# Side-chain requirements of a minibinder against a flavodoxin

A lone histidine stands out among the strand residues of this binding site, offering a ring that can both stack against side chains and form hydrogen bonds. It belongs to a flavodoxin from Actinomycetota, the target of a 67-residue minibinder. All structures and changes in binding described here are computed, and none has been measured in the laboratory.

Target sequence: MTAVSALEVTSADVLGAAGYLLATPANLGYMSGALKHAFDTTYNDALNATRGRPYGVLVHGESDTEGALLGIRKIVAGLAWRAVAEPVSVIGSVEGRLDDCRELGAVVAASTLGY

Starting binder sequence: MMRIGLISPDPSSPTVSELARPRSEDEERALERILLERYEEARRAGDDDRIAIVLIQFAALRAGRRR

Backbone model:
């Protein structure tokens, strides 16, 4: 599994992956333009080739994560990726969420194999 | 900054094999402690990009190992 910046991800990266883990700060608003640019460069190439691919979401911050979740949902809806688990929201320390993070990753990876 | 973890369909891919290879429970615990330290360092620094990378690494710990 490779962690690529959303500003640097290519259509080849998206097309070549069987599934995705999206990790984002809760304050996504400033980043939405950069994120939109990254997906605009891959959108047409990915539209019919990646439909139904599994994904999971990890959101982090010191407070409210709802805005970031809505932003991701809009982007993923256009790609028709399949949500295979609830997003994991990490507010503050990750220690209370370690099992949730591991389970999200395991579910997404299993979904790429277990169809 | 948002990071995207790319899960390879090919287990032999060099970009996936390092984190996804089978691990013992002792190796997994050691990696978890390292990642926890990195998470707290990034959080103290306010480095959202580094936090995102560590979260993906946490999620990858069991991607190649099912117990």
């Amino acid at each position: 599994m490779t962690a690529v910046s959303a500003l640097e991800v290519t259509s080849a990266d998206v097309l070549g992956a069987a599934g995705y883990l999206l990790a984002t700060p809760a304050n996504l608003g400033y980043m939405s333009g950069a994120l939109k640019h990254a997906f605009d460069t891959t959108y047409n190439d990915a539209l019919n080739a990646t439909r139904g691919r599994p994904y999971g979401v990890l959101v982090h911050g010191e407070s409210d994560t709802e805005g970031a979740l809505l932003g991701i949902r809009k982007i993923v809806a256009g790609l028709a990726w399949r949500a295979v688990a609830e997003p994991v929201s990490v507010i503050g320390s990750v220690e209370g969420r370690l099992d949730d993070c591991r389970e999200l990753g395991a579910v997404v990876a299993a979904s790429t194999l277990g169809y | 900054m948002m990071r995207i973890g790319l899960i390879s369909p090919d287990p032999s891919s060099p970009t996936v094999s390092e984190l996804a290879r089978p691990r013992s429970e002792d190796e997994e615990r050691a990696l978890e402690r390292i990642l926890l330290e990195r998470y707290e360092e990034a959080r103290r620094a306010g480095d959202d990009d580094r936090i995102a990378i560590v979260l993906i690494q946490f999620a990858a710990l069991r991607a190649g190992r099912r117990r």

The histidine is target H60. In the starting model, the binder's N-terminal strand pairs with target backbone around residues 2–6 and 18–23, while its two helices cover target H60 and the stretch from G92 to A106. Each step makes substitutions in the binder's parent sequence, the best design so far.

## 1. R3E, I7V, L36P and D48N

Relative to the parent sequence, R3E, I7V, L36P and D48N are predicted to strongly disfavor complex formation. No reliable pose emerges, and the parent stays. Valine shortens binder I7, which lies against target M1, G19, V108 and T112, while proline may disrupt the first helix beside target E95. The altered charges at binder positions 3 and 48 could also contribute.

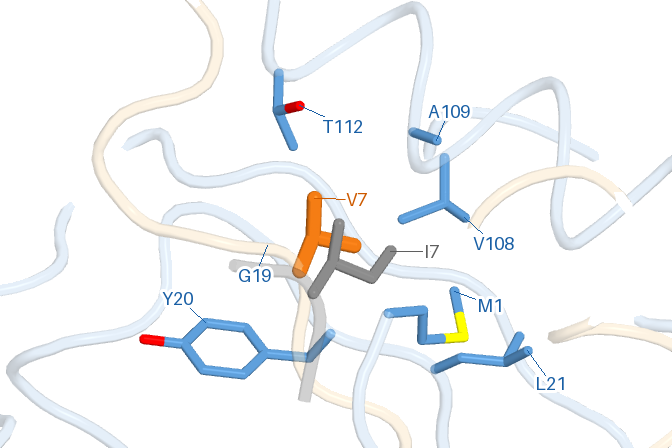
I7V near target M1, V108 and T112, with the old side chain gray, the new one orange and target residues blue. Only one of the repeated predictions is pictured each time, with dashes for its possible hydrogen bonds; the discussion ignores those that don't recur across predictions.

## 2. I7K and F58Q

For I7K and F58Q, the predicted consequence is much poorer binding. The model cannot place the variant with confidence, and it is dropped. Both substitutions bring polar groups to nonpolar surfaces: lysine near target V108, and glutamine where binder F58 covers target V94 and L98. The cost of burying either group is a plausible cause.

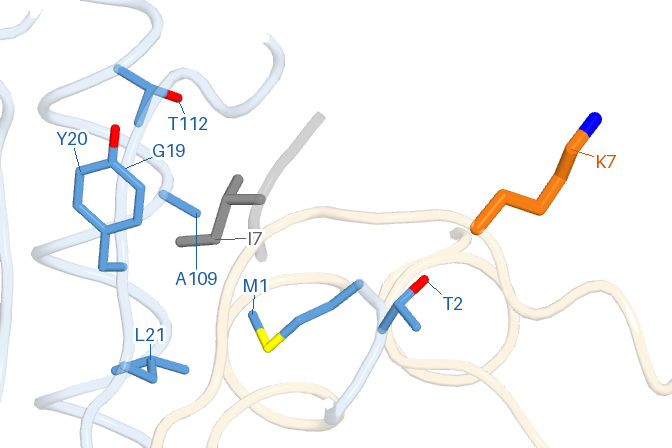
I7K laid onto the parent's pose, near target M1, L21 and T112.

## 3. D48S, A52F, L55G and A60G

With D48S, A52F, L55G and A60G, computed binding comes out far weaker than for the parent, which is kept. No dependable pose is found. All four lie in the second helix, which glycines would tend to loosen. L55G also removes the side chain touching target L58 and H60, and a phenylalanine at binder position 52 may crowd target A23.

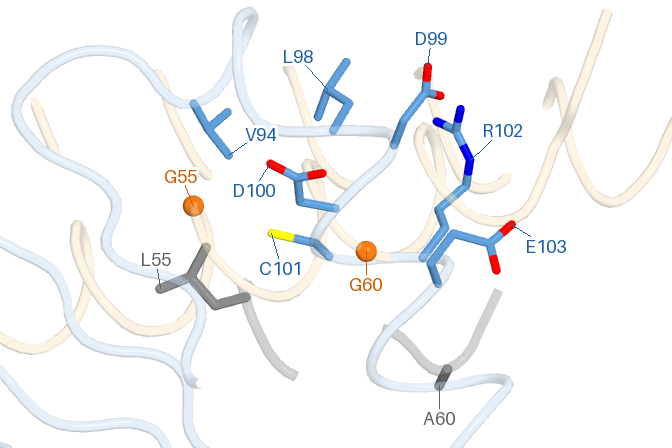
L55G and A60G laid onto the parent's pose, with target V94, L98 and R102.

## 4. L19F and D48N

L19F and D48N seem to disfavor the modelled complex, and are discarded. The variant's placement is uncertain. Binder L19 only grazes target M1, whereas D48 rests against target P25 and H60 and hydrogen-bonds to the histidine through its backbone. Asparagine preserves shape but removes charge, which might matter here, although the bulkier loop residue cannot be excluded.

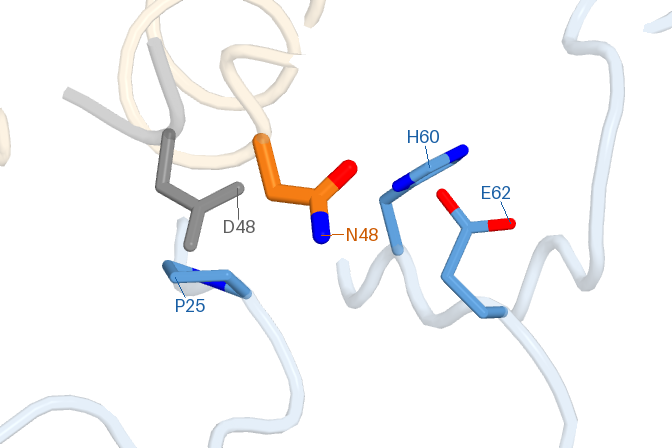
D48N beside target P25, H60 and E62.

## 5. E28Q, L36R, D48P and R66L

The next substitutions are E28Q, L36R, D48P and R66L, and predicted binding worsens sharply. The pose is unresolved and the parent stands. Proline lacks a backbone NH and restricts the chain, so it may upset the bond from binder position 48 to target H60. L36R changes a contact with target E95, while binder E28 and R66 have little or no target contact to lose.

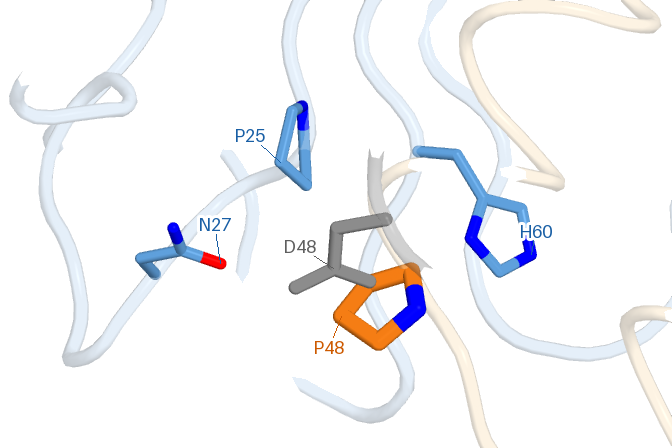
D48P beside target P25, N27 and H60.

## 6. M2G, A52S and F58L

With M2G, A52S and F58L, predicted binding comes out stronger, and this variant becomes the parent. Binder S52 stays against target A23 and adds a hydrogen bond to target H60, suggesting that a small hydroxyl suits this spot. Binder L58 still covers target V94 and L98, so a ring appears unnecessary there.

Binder G2 gives up the methionine's contacts with target A6, L22, T24 and L35 but keeps the backbone bond to A6. Nearby, binder I4 now reaches target L35, and the binder's M1 backbone bonds to target S32. No single substitution can be credited.

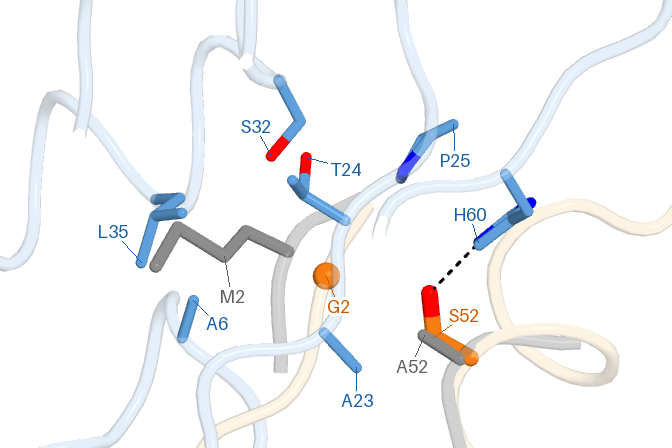
M2G and A52S with target A6, A23, L35 and H60.

## 7. R3W and G5A

Relative to the parent, R3W and G5A leave predicted complex formation essentially unaffected, and are not retained. Binder W3 spreads over target A3, V4 and S5, and binder A5 touches target M1 and L21. Both keep their backbone pairing. Binder I56 shifts from target A3 to L21 and binder A60 leaves target M1, so gains and losses may cancel.

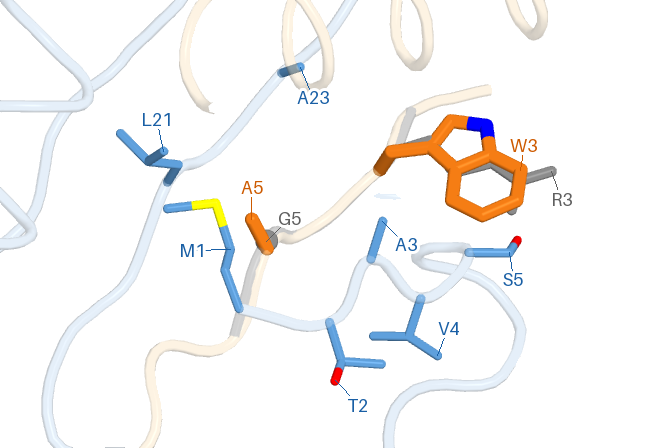
R3W and G5A with target A3, V4, S5 and L21.

## 8. S8P and P9A

When S8P and P9A move a proline one place along the loop, computed binding holds. The parent is unchanged. Binder P9 had rested on target A18, whereas the new residues only brush target M1, G16 and A18. This loop appears peripheral.

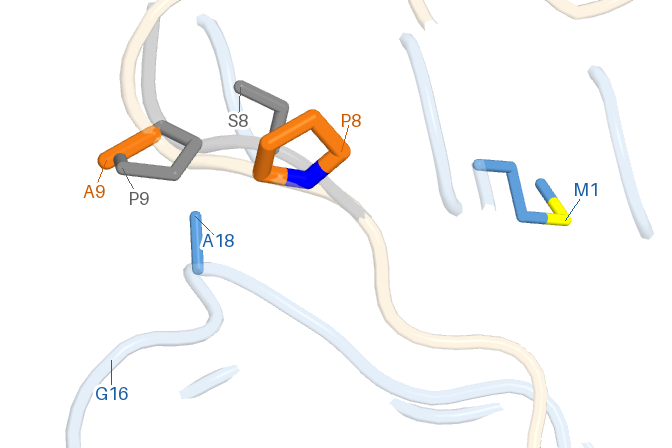
S8P and P9A near target M1, G16 and A18.

## 9. E40Y and I56F

With E40Y and I56F, modelled binding comes out weaker, so the parent is kept. Binder Y40 preserves the hydrogen bond to target S93. Binder F56 keeps target A3 and exchanges target A23 for M1 and L21. Binder L55 loses target L58 and binder L36 loses target E95, suggesting that the added bulk unsettles the helices.

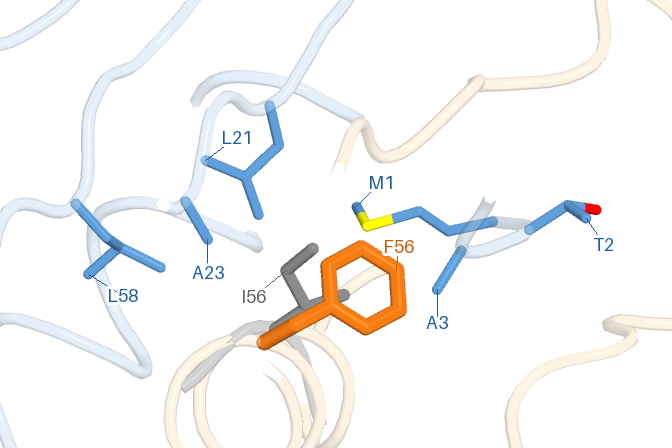
I56F among target M1, A3, L21 and A23.

## 10. M1G and S8P

M1G and S8P are predicted to favor complex formation, and both are carried forward. Binder G1 keeps the backbone bond to target S32 while shedding a contact with target L7, and binder P8 only skims target M1 and A18. Since S8P was part of a neutral pair in step 8, the smaller terminus may be responsible, but the contacts do not explain the gain.

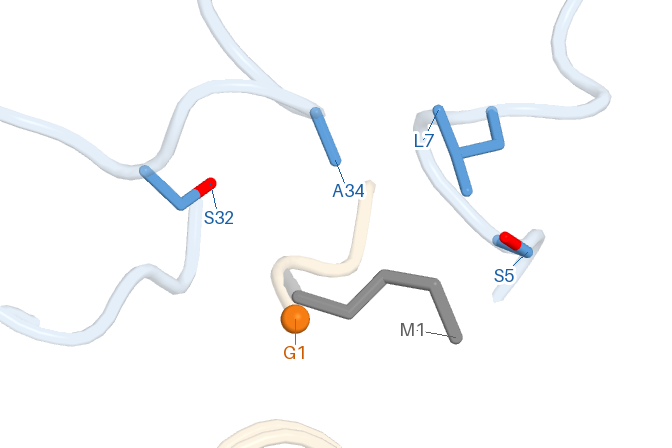
M1G near target L7 and S32.

## 11. R3M, L6A, I7N and E28Q

Under R3M, L6A, I7N and E28Q, predicted binding worsens, and the set is rejected. The pose shifts. Binder A6 loses the leucine's hold on target D13, A17 and Y20, binder N7 finds no stable partner, and binder Q28 forfeits a salt bridge to target R102. Binder M3 moves to target M1, L21 and V108, formerly the neighbourhood of I7, as though the strand slips once its hydrophobic anchors are gone.

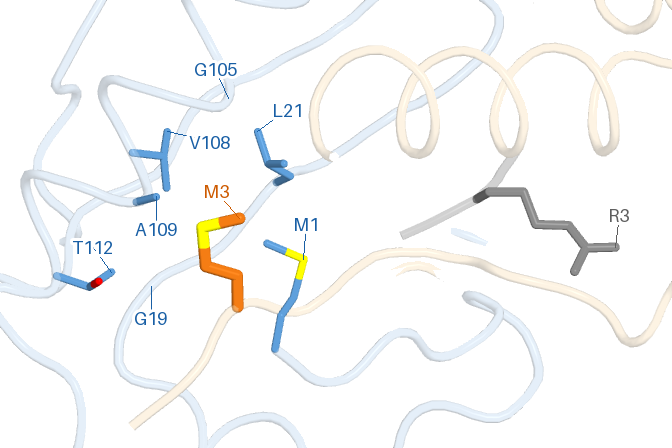
R3M with the old binder laid onto the new pose, near target M1, L21 and V108.

## 12. P9S, Y39F and I51T

With P9S, Y39F and I51T, expected binding is about equal to that of the parent, which remains. Binder F39 loses the hydrogen bond to the target's G92 backbone but stays against target S93 and V94 and adds V90. Binder T51 still touches target H60, and binder S9 bonds to the target's G16 backbone. The tyrosine hydroxyl looks dispensable, unless these gains mask its loss.

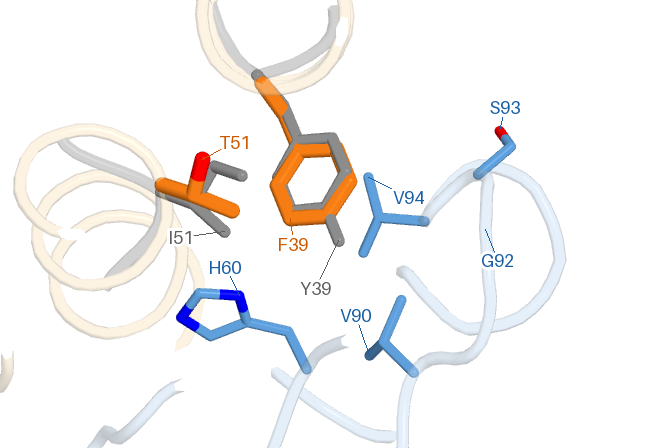
Y39F and I51T with target H60, V90, G92 and V94.

## 13. R3W, L6F, P11G and E18G

Relative to the parent, R3W, L6F, P11G and E18G seem to favor the modelled complex, giving a new parent. Binder F6 keeps target V4, D13, A17 and Y20 and extends to V9 and V14, apparently filling a hollow that leucine occupies only partly. Binder W3 covers target A3, V4 and S5, while the glycines make little or no contact. Binder R62 also gains a salt bridge to target E103. Because R3W accompanied no gain in step 7, L6F is the likeliest contributor, though it is not isolated.

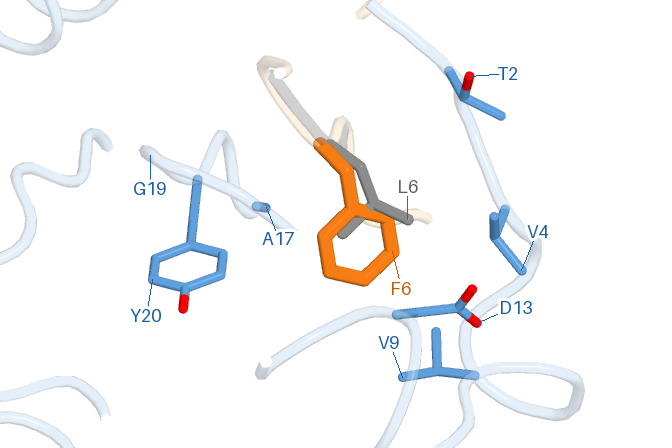
L6F among target V4, V9, D13, A17 and Y20.

## 14. I7L, G11D, E40L and G64A

For I7L, G11D, E40L and G64A, predicted binding holds, and none is adopted. Binder L7 keeps its backbone bonds and much the same nonpolar surroundings, trading target T112 for Y20 and L21. Binder L40 loses the hydrogen bond to target S93 without evident net cost. Binder positions 11 and 64 remain marginal.

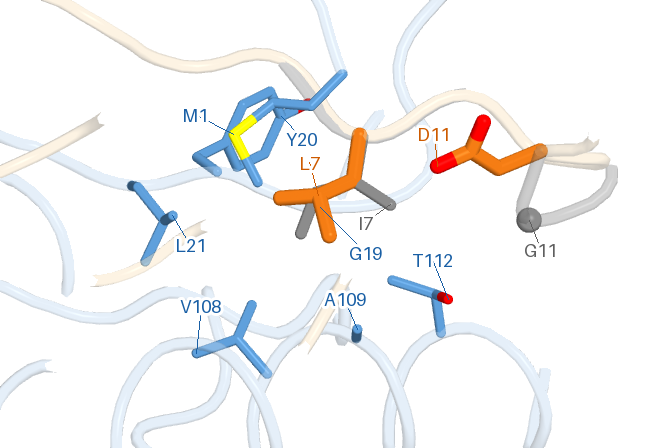
I7L and G11D with target M1, Y20, L21 and V108.

## 15. R43M, I51L, I56E and L61R

With R43M, I51L, I56E and L61R, computed binding comes out far weaker. No trustworthy pose results, and the parent is retained. Methionine cannot replace the salt bridge from binder R43 to target E62 or its hydrogen bond to the target's G92 backbone. I56E places a charge by target L21 and A23, and L61R puts arginine near target R102. Any of these could outweigh the conservative I51L beside target H60.

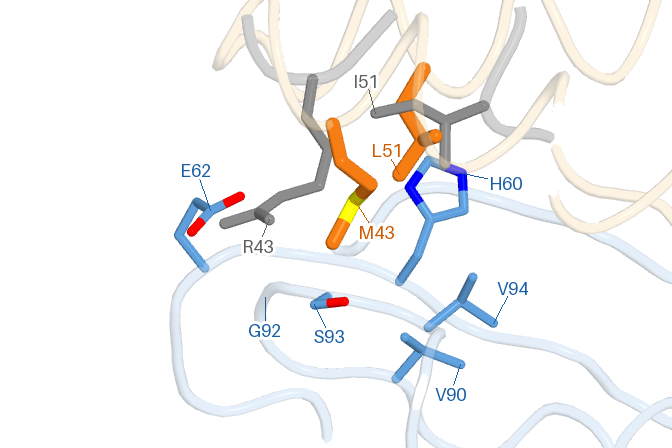
R43M and I51L laid onto the parent's pose, near target H60, E62 and G92.

## 16. G2K and I7W

G2K and I7W are predicted to disfavor complex formation, and are set aside. Binder W7 keeps its backbone bonds and trades target G19 for L21, so the contacts show no obvious penalty, although its bulk may strain the fit. Binder K2 now lies against target S32, and the bond from binder G1 to that serine disappears, perhaps through crowding.

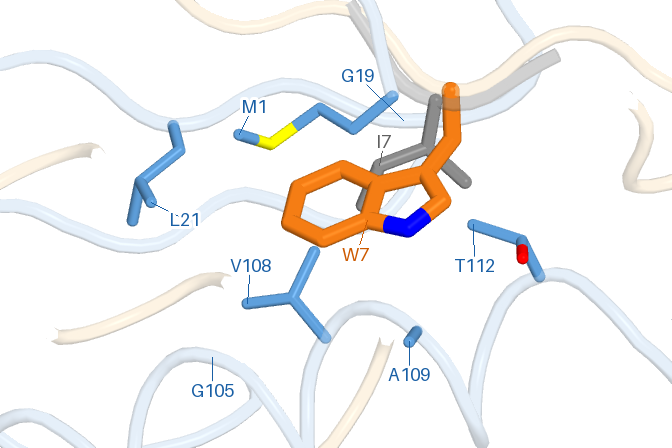
I7W among target M1, L21, V108 and T112.

## 17. G1M and L55K

After G1M and L55K, predicted binding worsens greatly. The variant cannot be docked with confidence, and the parent stays. Earlier parents carried methionine at position 1 and still formed defined complexes, so suspicion falls on L55K. It brings a charge to the place where leucine covers target L58 and H60.

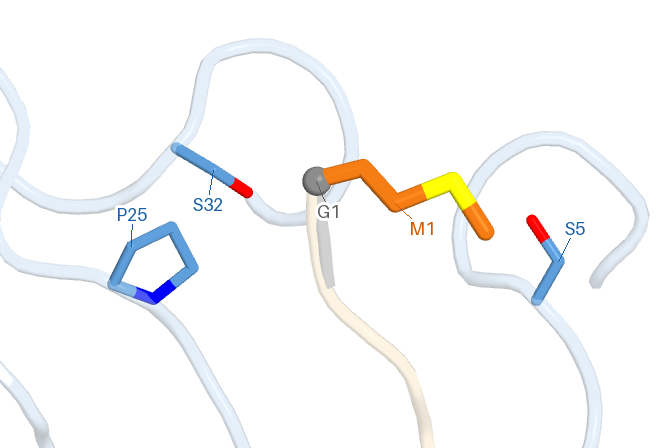
G1M laid out near target S5, P25 and S32.

## 18. S17P and I53L

With S17P and I53L, predicted binding comes out stronger, and both are kept. Binder P17 gains a contact with target A3 and may stiffen its loop, while binder position 53 loses its faint touch on that alanine. Binder S52 adds a backbone bond to target H60. However, binder E28 loses its salt bridge to target R102 and binder Y39 its bond to target G92, so the contacts explain the gain only partly.

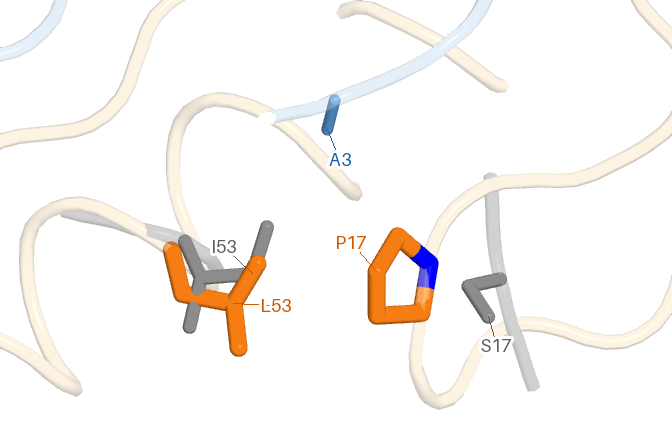
S17P and I53L near target A3.

## What the predictions favor

The design from step 18 is the best overall, with a confidently modelled interface and predicted binding far better than at the start. It carries M1G, M2G, R3W, L6F, S8P, P11G, S17P, E18G, A52S, I53L and F58L.

Final binder sequence: GGWIGFIPPDGSSPTVPGLARPRSEDEERALERILLERYEEARRAGDDDRISLVLIQLAALRAGRRR

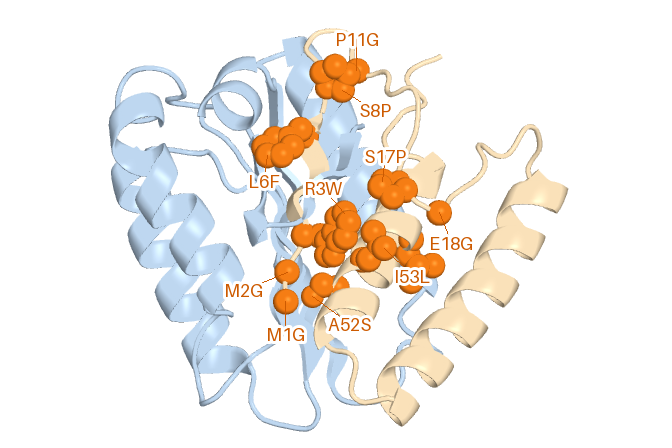
The final complex, with the target pale blue, the binder pale orange and side chains that differ from the start as orange spheres.

The predictions favor a binder strand that pairs with the target backbone, led by small residues at positions 1 and 2. Along it, binder I4 meets target V9, L22 and L35, an aromatic at position 6 fills the hollow beside target Y20, and isoleucine or leucine at position 7 sits against target M1 and V108.

Around target H60, the models favor serine at binder position 52 and aliphatic residues at 55 and 56, with leucine at 58 facing target L98. Binder D48 and R43 are best left in place, and binder E32 and R62 supply salt bridges to target R102 and E103. Binder positions 8, 9, 39 and 40 appear more tolerant.

Variants predicted to bind less well carry polar or charged groups at binder positions 7, 55, 56 or 58, large rings at 7, 52 or 56, or new prolines and glycines in the helices. These are the features to avoid, although each was tested only alongside other substitutions.